The target is a tyrosine recombinase XerD-like protein from Anaerostipes hadrus, possibly a single domain of it.

Target sequence: MIFEDYYNYLTVEEFQQIRKLDLPQVFLDFLEIGFRTGLRCSDILNLKKKDINLKQKVIVGIAKKTNASIYIQLDEVSLSILKRRLQNTDNEYLFVNKSGKIYSVSYFYGYYRKAFDLIYSDQTDVKHKSIHTIRAGNYIFLKERGVLPIEIICRQRPEFFDIPKFDQCTSVYVINKFLK

The binder is an antibody Fv, with VH and VL each numbered sequentially.

Starting design: VH: QVQLLESGGKLVKPGGSLRLSCAASGFTFSNYAMIWIRQAPGKGLEWISYINTEGSFKIYADSLMGRFTISRDNAKNSLYLQMNSLRTEDTAVYYCARESIAFDDDGLPGFYVRHWGQGTLVTVSS VL: DIVMTQSPLSLPVTPGEPASISCRSSQSLLYIEGIDLLEWYLQKPGQSPQLLIYLGSNRASGVPDRFSGSGSGTDFTLKISRVEAEDAGVYYCMQNILYPSTFGGGTKVEIK

Modelled complex:
Amino acid sequence: MIFEDYYNYLTVEEFQQIRKLDLPQVFLDFLEIGFRTGLRCSDILNLKKKDINLKQKVIVGIAKKTNASIYIQLDEVSLSILKRRLQNTDNEYLFVNKSGKIYSVSYFYGYYRKAFDLIYSDQTDVKHKSIHTIRAGNYIFLKERGVLPIEIICRQRPEFFDIPKFDQCTSVYVINKFLK
Amino acid sequence: QVQLLESGGKLVKPGGSLRLSCAASGFTFSNYAMIWIRQAPGKGLEWISYINTEGSFKIYADSLMGRFTISRDNAKNSLYLQMNSLRTEDTAVYYCARESIAFDDDGLPGFYVRHWGQGTLVTVSS
Amino acid sequence: DIVMTQSPLSLPVTPGEPASISCRSSQSLLYIEGIDLLEWYLQKPGQSPQLLIYLGSNRASGVPDRFSGSGSGTDFTLKISRVEAEDAGVYYCMQNILYPSTFGGGTKVEIK
Repeated sequence: MIFEDYYNYLTVEEFQQIRKLDLPQVFLDFLEIGFRTGLRCSDILNLKKKDINLKQKVIVGIAKKTNASIYIQLDEVSLSILKRRLQNTDNEYLFVNKSGKIYSVSYFYGYYRKAFDLIYSDQTDVKHKSIHTIRAGNYIFLKERGVLPIEIICRQRPEFFDIPKFDQCTSVYVINKFLK
Repeated sequence: QVQLLESGGKLVKPGGSLRLSCAASGFTFSNYAMIWIRQAPGKGLEWISYINTEGSFKIYADSLMGRFTISRDNAKNSLYLQMNSLRTEDTAVYYCARESIAFDDDGLPGFYVRHWGQGTLVTVSS
Repeated sequence: DIVMTQSPLSLPVTPGEPASISCRSSQSLLYIEGIDLLEWYLQKPGQSPQLLIYLGSNRASGVPDRFSGSGSGTDFTLKISRVEAEDAGVYYCMQNILYPSTFGGGTKVEIK
């Protein structure tokens, strides 16, 4: 694992611009959940109805990439989005197309690139960011507002803890306050 | 190339006030959190203050809370440290430093301090 | 605050020989498996500190491969496989996991 001094995250300013674009709602929902929760793209696409507990306001599931437990306390907007998606599907999965298949990463990345072209339309050489920048953006957004790195990583990488010992209330408070 | 240049260090009497400046160049200043670190003559390094990119979140070493104020002006690419009620123990070289960010393949950031200014000497003496 | 303890305080070394500097933290610095939020710095006489090792064991760009960082959790070591004259100075470790960040007391490496 090699770290480099490098900008590679979705900024809060970019997020706010992209979320206002006239793009497919399923992509906008994906973007909102990714930026607010810090879940991996693959884990969002594989979210199941059973992973969502609306009463307790949590996502509880298994990460596809690592087989580790997922535990995410939800902010109000994320909860609203997930509630709407649950109401609109009979499928086991929340992010499915008309054929009942899970959307691909490349489908959403196509709209992510288009979003950058739209918000930087006055530029001749638009720099696109990888899909992983949404998750990185969540981290930076929380850190910038005083959430400790150890709390953020407990939320994003619960596999390093036997039982979630960190209350996520600070992260949820910050998201609710600054991402309306 | 990243450059950080501190200024404003001078001799002041105990109880006095002083404002340090740090001029930044060679990078987009508004994208980076900034840090003040000091070193008393012949002593070790002490991290004293942190400010996020917007200036909305600030941290101070416990012993300095209330006497020092960190601030930044992103339009002028400048970092500041306002020091009040100075004590002889505040005598030190004051360094401005930039927080650096690296990302792994999974989008996880790591943070560290790589770029330091040359320092500016503050002497608090009668 | 996390207390960082370095040893030895002073380390006279003959050129060409190895050197080892210890840093211990009062709390775990573990960030994720394989990554601790610990940094090592060298301050040469009359200069600003320069970064040697970041994120526990990663060598900073431009730092010779004779420098290595190891350890995890609370116990960390900086090793110099063959000390050179330009390595003289004071070495500091620093934790960056909790605010405020804190430095070790320093280890002065002197060339005999």

The site centers on a target helix carrying A136, Y139, I140, K143 and E144. Around it lie the N-terminal loop, a loop at G146, a helix carrying I153, and the basic residues R40, K65, R135 and R157. At the start, CDR-H3 spreads across the central helix and reaches the basic patch, CDR-H2 meets K143 through G146, and CDR-L1 lies near Y139 and I153. Residues marked VH or VL are the binder's, and the rest are the target's. All structures and binding effects here are computed, not measured, and may be mistaken.

Round 1 is VH F57Y, and binding probably persists about unchanged. This CDR-H2 ring rests on G146 with or without the added hydroxyl. Glycine has no side chain, so either flat ring can lie close to it. Backbone hydrogen bonds appear between CDR-H3 and the target's M1, F3 and D5, without a clear benefit. The starting sequence remains the working design.

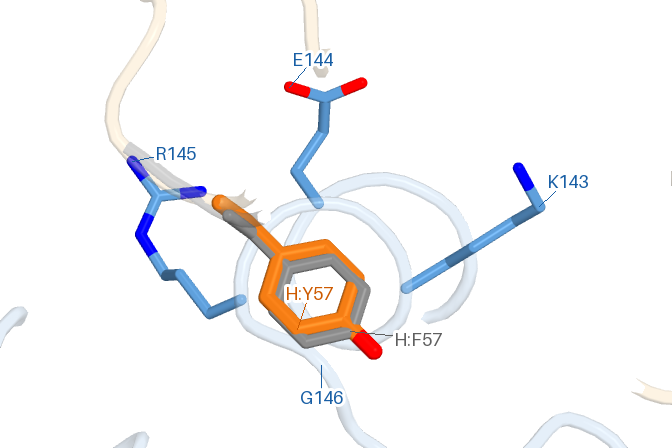
VH F57Y near target K143, E144, R145 and G146, with the old side chain gray, the new one orange and target residues blue. In every panel, a dashed line is a polar contact in that particular model; only those that persist from model to model count as bonds in the text.

Round 2 is VH F57Y + VL Y31F, a variant predicted to associate less readily than the working design. In CDR-L1, VL Y31 packs against Y139 and I153 and hydrogen-bonds to Y139. Phenylalanine keeps the packing but cannot make the bond. Since VH F57Y alone is about neutral here, the missing hydroxyl is the likely cost. The pair is dropped.

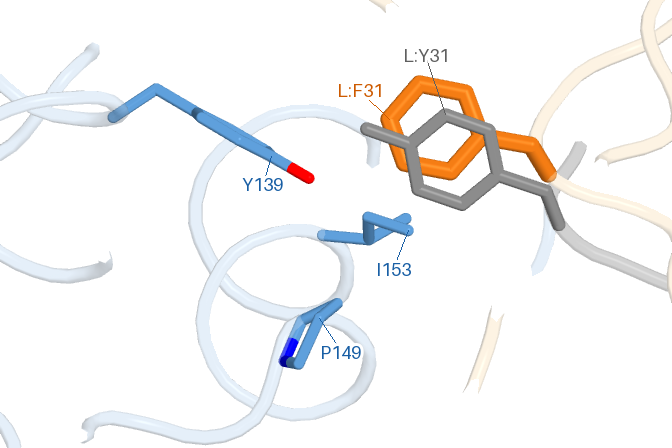
VL Y31F beside target Y139, P149 and I153.

Round 3, VH N52R, pushes predicted binding sharply downward. The small CDR-H2 asparagine sits against E144 and hydrogen-bonds to its backbone. With arginine, the complex cannot be placed reliably. A positive charge near a glutamate sounds attractive, but the long side chain may not fit, and K143 and R145 are close by. Asparagine stays.

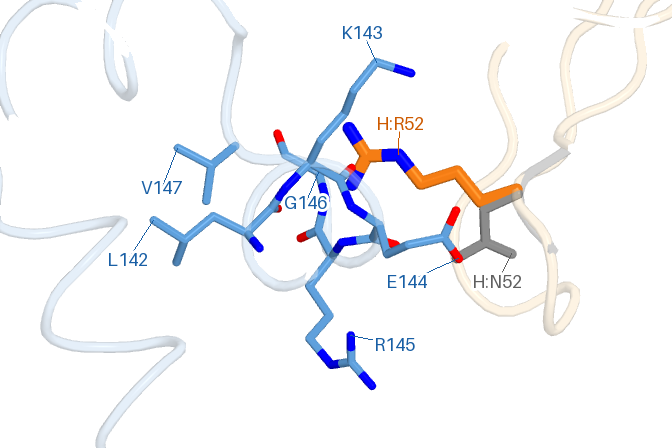
VH N52R, laid onto the earlier design's pose, near target L142 through V147.

Round 4 is VH V113I + VL Y31F, which seems to disfavor complex formation relative to the working design. VH 113, in CDR-H3, has no stable contact in either form. VL F31 adds packing on P149 but again gives up the hydrogen bond to Y139. That shared loss points toward the hydroxyl, although VH V113I may contribute. Neither is kept.

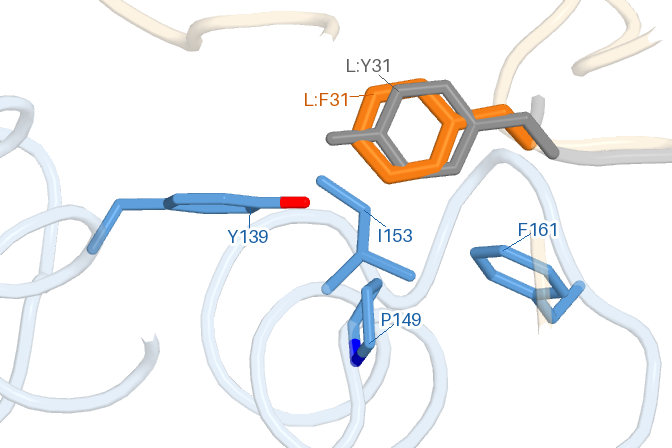
VL Y31F among target Y139, P149, I153 and F161.

Round 5 is VH S100F + VH A102K, and with these the target is expected to find the binder a looser partner. In CDR-H3, the previously unengaged VH 100 now packs on D5. VH 102 trades its packing on F3 for a glancing approach to E4 and D5. Meanwhile VH P109 and VH F111 leave I140, and VH L108 moves from Y139 to R135. The added bulk plausibly disturbs the loop's hydrophobic seating, and both mutations are discarded.

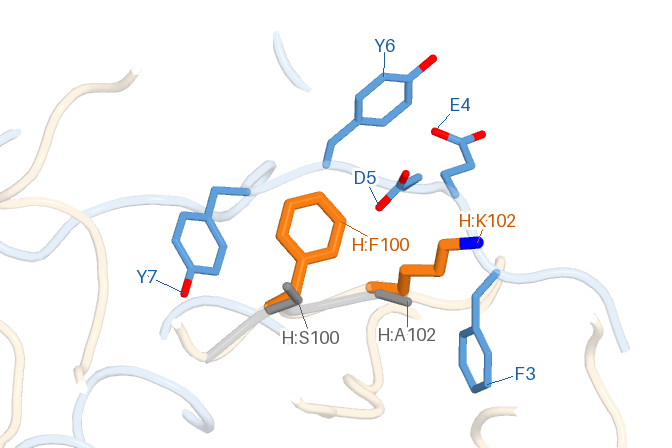
VH S100F and VH A102K beside target F3 through Y7.

Round 6 is VH L108V + VL N96S, and binding probably improves. The shorter valine in CDR-H3 keeps Y139 and lets go of I153, while VL 96, in CDR-L3, makes no lasting contact before or after. VH F111 moves off Y139 and gains P149, VL I97 reaches I150, and VH D106 packs on K65. Salt bridges from VH D104 to R157 and VH D106 to R135 are lost. Smaller side chains may let the loops settle against the P149 helix, but neither mutation can be credited separately. Both enter the working design.

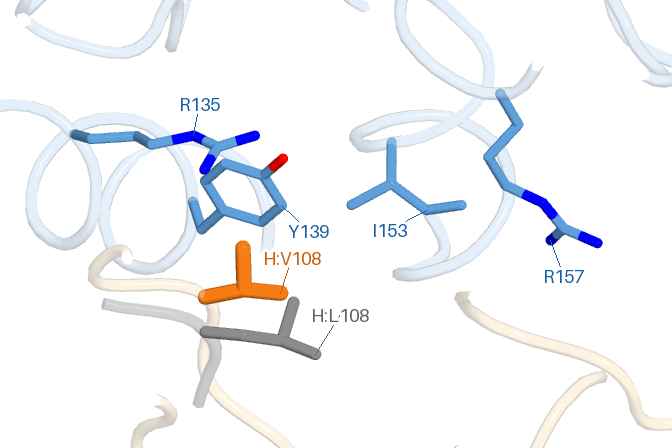
VH L108V near target R135, Y139, I153 and R157.

Round 7 is VL E33D, and this variant is predicted to associate more readily. In the working design, the CDR-L1 glutamate has no settled partner. Aspartate forms salt bridges with R40 and R135. The charge is the same, so the gain presumably comes from a shorter, less flexible side chain placing it better. VH F57 also gains L148, and VH I101 and VH F103 gain packing on I140. The mutation is carried forward.

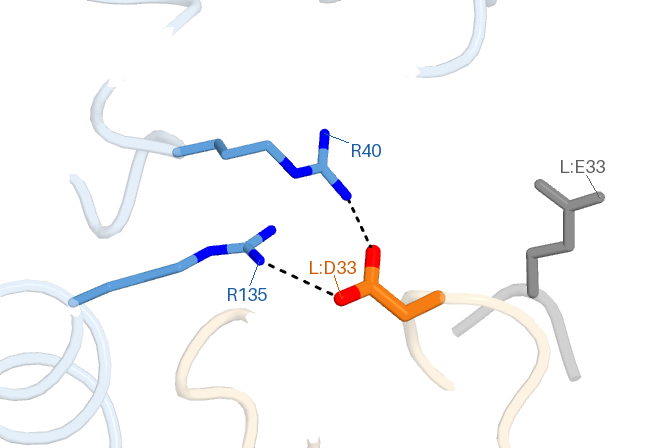
VL E33D with target R40 and R135, the old binder laid onto the new pose.

Round 8, VH F57Y + VH S100A, sends predicted binding far downward. The tyrosine retains G146 but loses L148, and the alanine only grazes E4. VH I101 leaves I140, and CDR-H3 loses its backbone hydrogen bonds to M1 and F3. Although VH S100 has no regular target partner, its hydroxyl might help shape the loop. The pair is set aside.

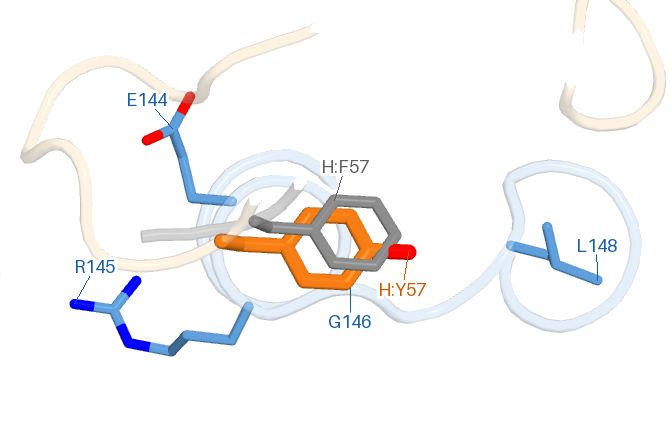
VH F57Y near target E144, R145, G146 and L148.

Round 9 is VH F57Y alone, which now seems to disfavor complex formation. The ring again loses L148, and the VL D33 salt bridge to R135 goes too. Compare round 1, where there is no L148 contact to lose: a hydroxyl appears tolerable until the ring has a leucine to pack against. The milder decline than in round 8 also suggests that VH S100A adds its own cost there. Phenylalanine stays.

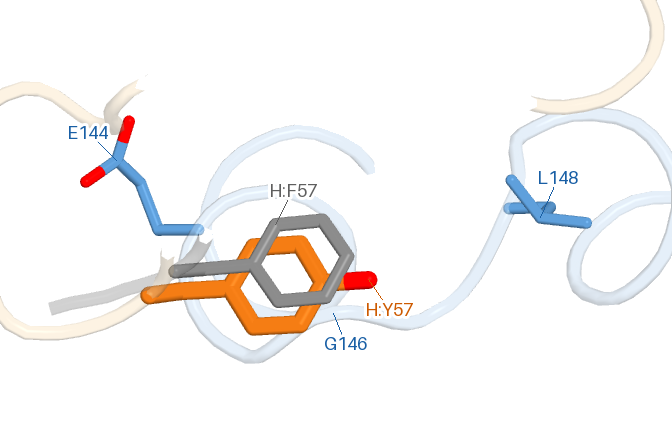
VH F57Y beside target E144, G146 and L148.

Round 10 is VH A102W, expected to make the binder a looser partner. Alanine only skims I2, F3 and E4, yet the large tryptophan finds no stable contact at all, and the binder shifts. The VH F103 backbone bond to F3 disappears, as does packing by VH F57 on L148 and VH I101 on I140. Salt bridges from CDR-H3 to R135 and R157 return without compensating. There is apparently little room here, so alanine is retained.

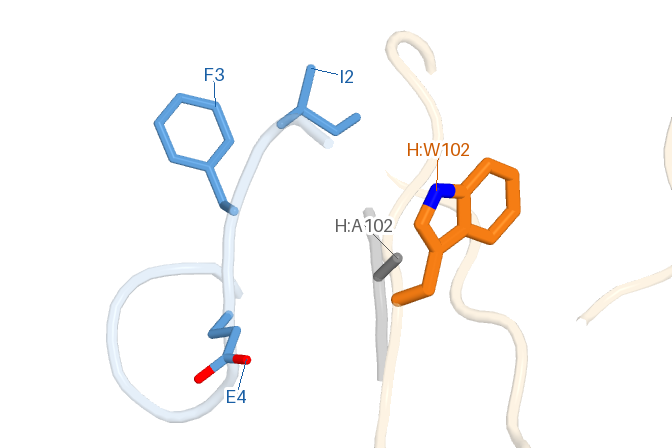
VH A102W near target I2, F3 and E4.

Round 11 is VL D36N, and binding probably stays about the same. Neither residue at this CDR-L1 position engages the target, so the charge seems dispensable. Elsewhere, VH E54 gains a backbone hydrogen bond to E144 but also brings like charges together. The working design is unchanged.

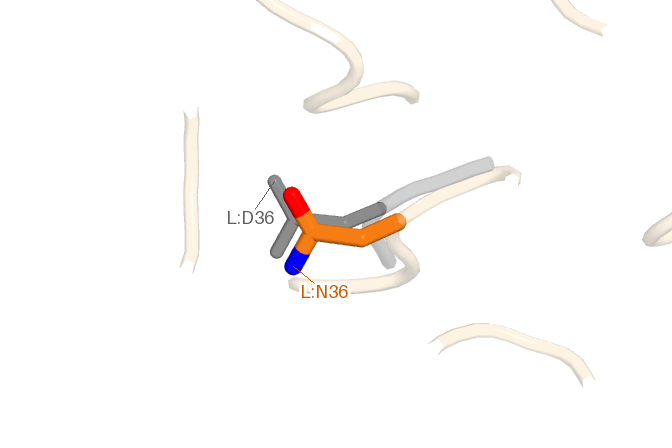
VL D36N, with no target residue close enough to be drawn.

Round 12 is VH S100A + VL Y31F, predicted to associate far less readily. In the working design, VL Y31 packs on P149 and I153 and makes a backbone hydrogen bond to R157. The variant yields no dependable model of the complex. Each mutation removes a hydroxyl, but the earlier bond to Y139 is already absent, so the contacts do not explain this decline. Both are rejected.

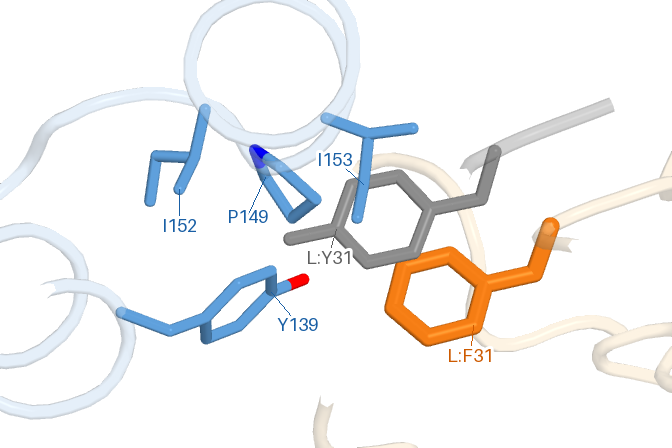
VL Y31F near target Y139, P149, I152 and I153.

Round 13, VH F57Y + VL L29V, moves predicted binding downward. VL 29, in CDR-L1, does not engage the target in either form. The tyrosine again loses L148, while VH D106 and VH V108 lose contacts with R135 and VL Y99 stops packing on K143. The outcome resembles VH F57Y alone, so there is no clear effect to assign to the valine. Neither is adopted.

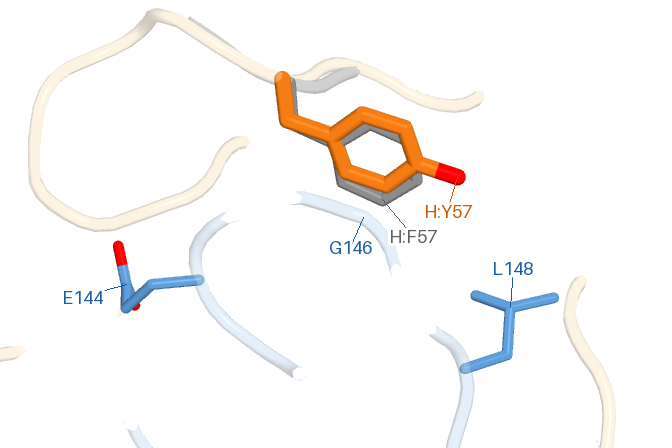
VH F57Y with target E144, G146 and L148.

Round 14 is VH F57Y + VH V113I, which seems to disfavor complex formation strongly. Besides the tyrosine's loss of L148, VH I101 and VH F103 leave I140 and VH F111 leaves P149. VH 113 still has no stable target contact, but the decline exceeds that in round 9, suggesting that its extra bulk unsettles CDR-H3 from the base. The pair is dropped.

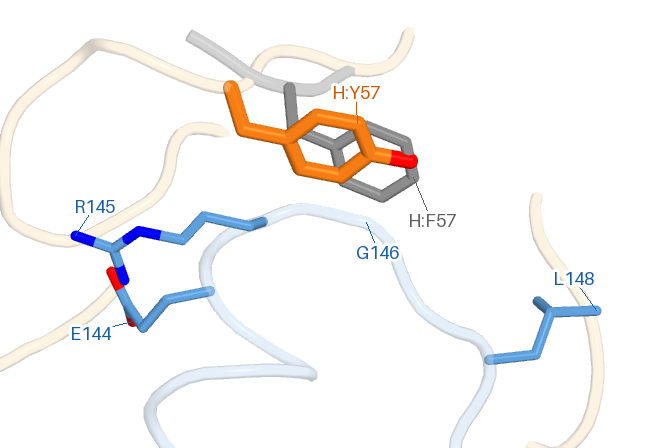
VH F57Y alongside target E144, R145, G146 and L148.

Round 15 is VL N58I, and the target is expected to find this a much looser partner. The CDR-L2 asparagine only brushes I2, whereas isoleucine packs on it. However, VH F57 loses L148, VH V108 loses R135, and VL D33 loses its salt bridge to R40. A new contact at the edge may pull the binder away from better ones. Asparagine stays.

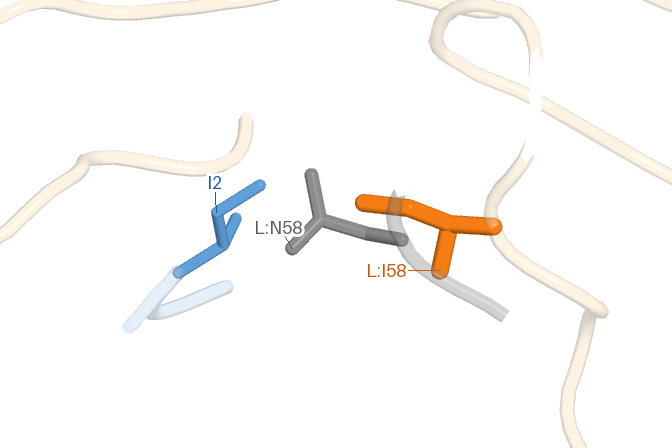
VL N58I beside target I2.

Round 16 is VH I101K + VL Y99F, and binding probably deteriorates greatly. The CDR-H3 lysine keeps I140 and reaches D5 and Y9, but puts a charge beside a hydrophobic patch. In CDR-L3, VL Y99 hydrogen-bonds to K143 and packs on K143 and L148, and phenylalanine keeps none of this. Contacts from VH to M1 and L148 also go, despite regained salt bridges to R135 and R157. Either mutation could be responsible, and neither is kept.

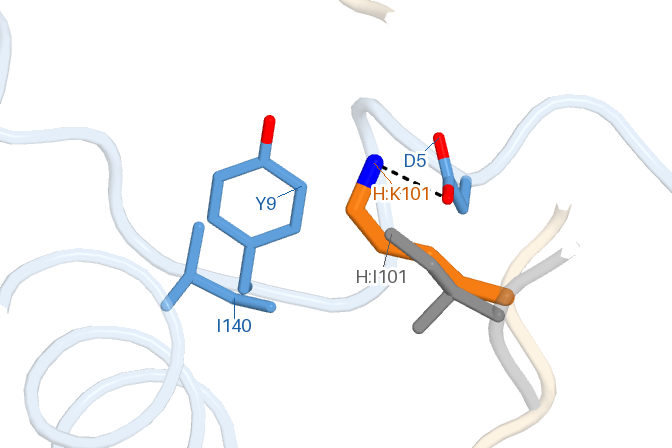
VH I101K among target D5, Y9 and I140.

Round 17 is VL Y54S, predicted to associate far less readily. This framework tyrosine packs on I2, which serine no longer holds. The binder shifts and loses contacts with M1, K65 and L148, and new ones with E4, Y139 and F160 do not make up for them. The ring likely braces the target's N-terminus, and it is retained.

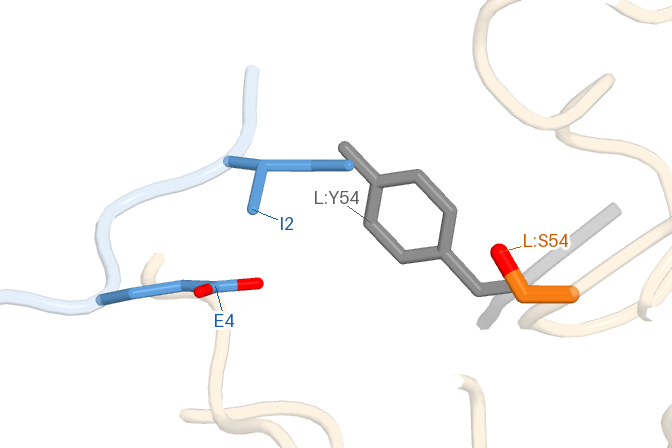
VL Y54S near target I2 and E4.

The best design by prediction is the one from round 7, carrying VH L108V + VL N96S + VL E33D, and its interface is modelled with confidence.

Final design: VH: QVQLLESGGKLVKPGGSLRLSCAASGFTFSNYAMIWIRQAPGKGLEWISYINTEGSFKIYADSLMGRFTISRDNAKNSLYLQMNSLRTEDTAVYYCARESIAFDDDGVPGFYVRHWGQGTLVTVSS VL: DIVMTQSPLSLPVTPGEPASISCRSSQSLLYIDGIDLLEWYLQKPGQSPQLLIYLGSNRASGVPDRFSGSGSGTDFTLKISRVEAEDAGVYYCMQSILYPSTFGGGTKVEIK

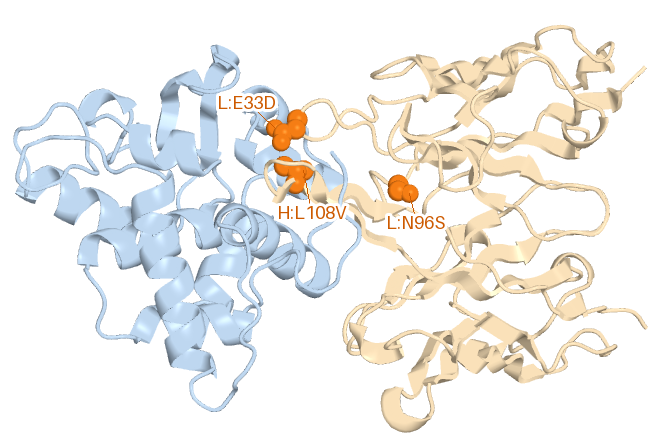
The whole final complex, with the target pale blue, the binder pale orange and side chains that differ from the start as orange spheres.

For this target, the predictions favor a hydrophobic center with well-placed polar groups around it. VH I101, F103, P109 and F111 cover the target's I140, while VL Y31 and I97 meet the P149 helix. VH 57 is best as phenylalanine once it reaches L148. The basic patch suits aspartates, with VL D33 facing R40 and R135, and VH D106 facing R40 and K65. Target K143 takes a carboxylate from VH E99 and hydrogen bonds from VH Y50 and VL Y99, and E144 suits the compact polar VH N52 and T53. At the N-terminus, the models favor the ring of VL Y54 on I2 and backbone pairing with CDR-H3. The smaller VH V108 and VL S96 are favored as a pair.

The predictions argue against arginine at VH 52, bulk at VH 102, isoleucine at VL 58 and serine at VL 54. With less certainty, since these are only changed in combination, they favor keeping VH S100, VH I101, VH V113 and the tyrosines at VL 31 and 99. Above all, they favor preserving the fit around I140, L148 and P149 over gaining a local contact that displaces it.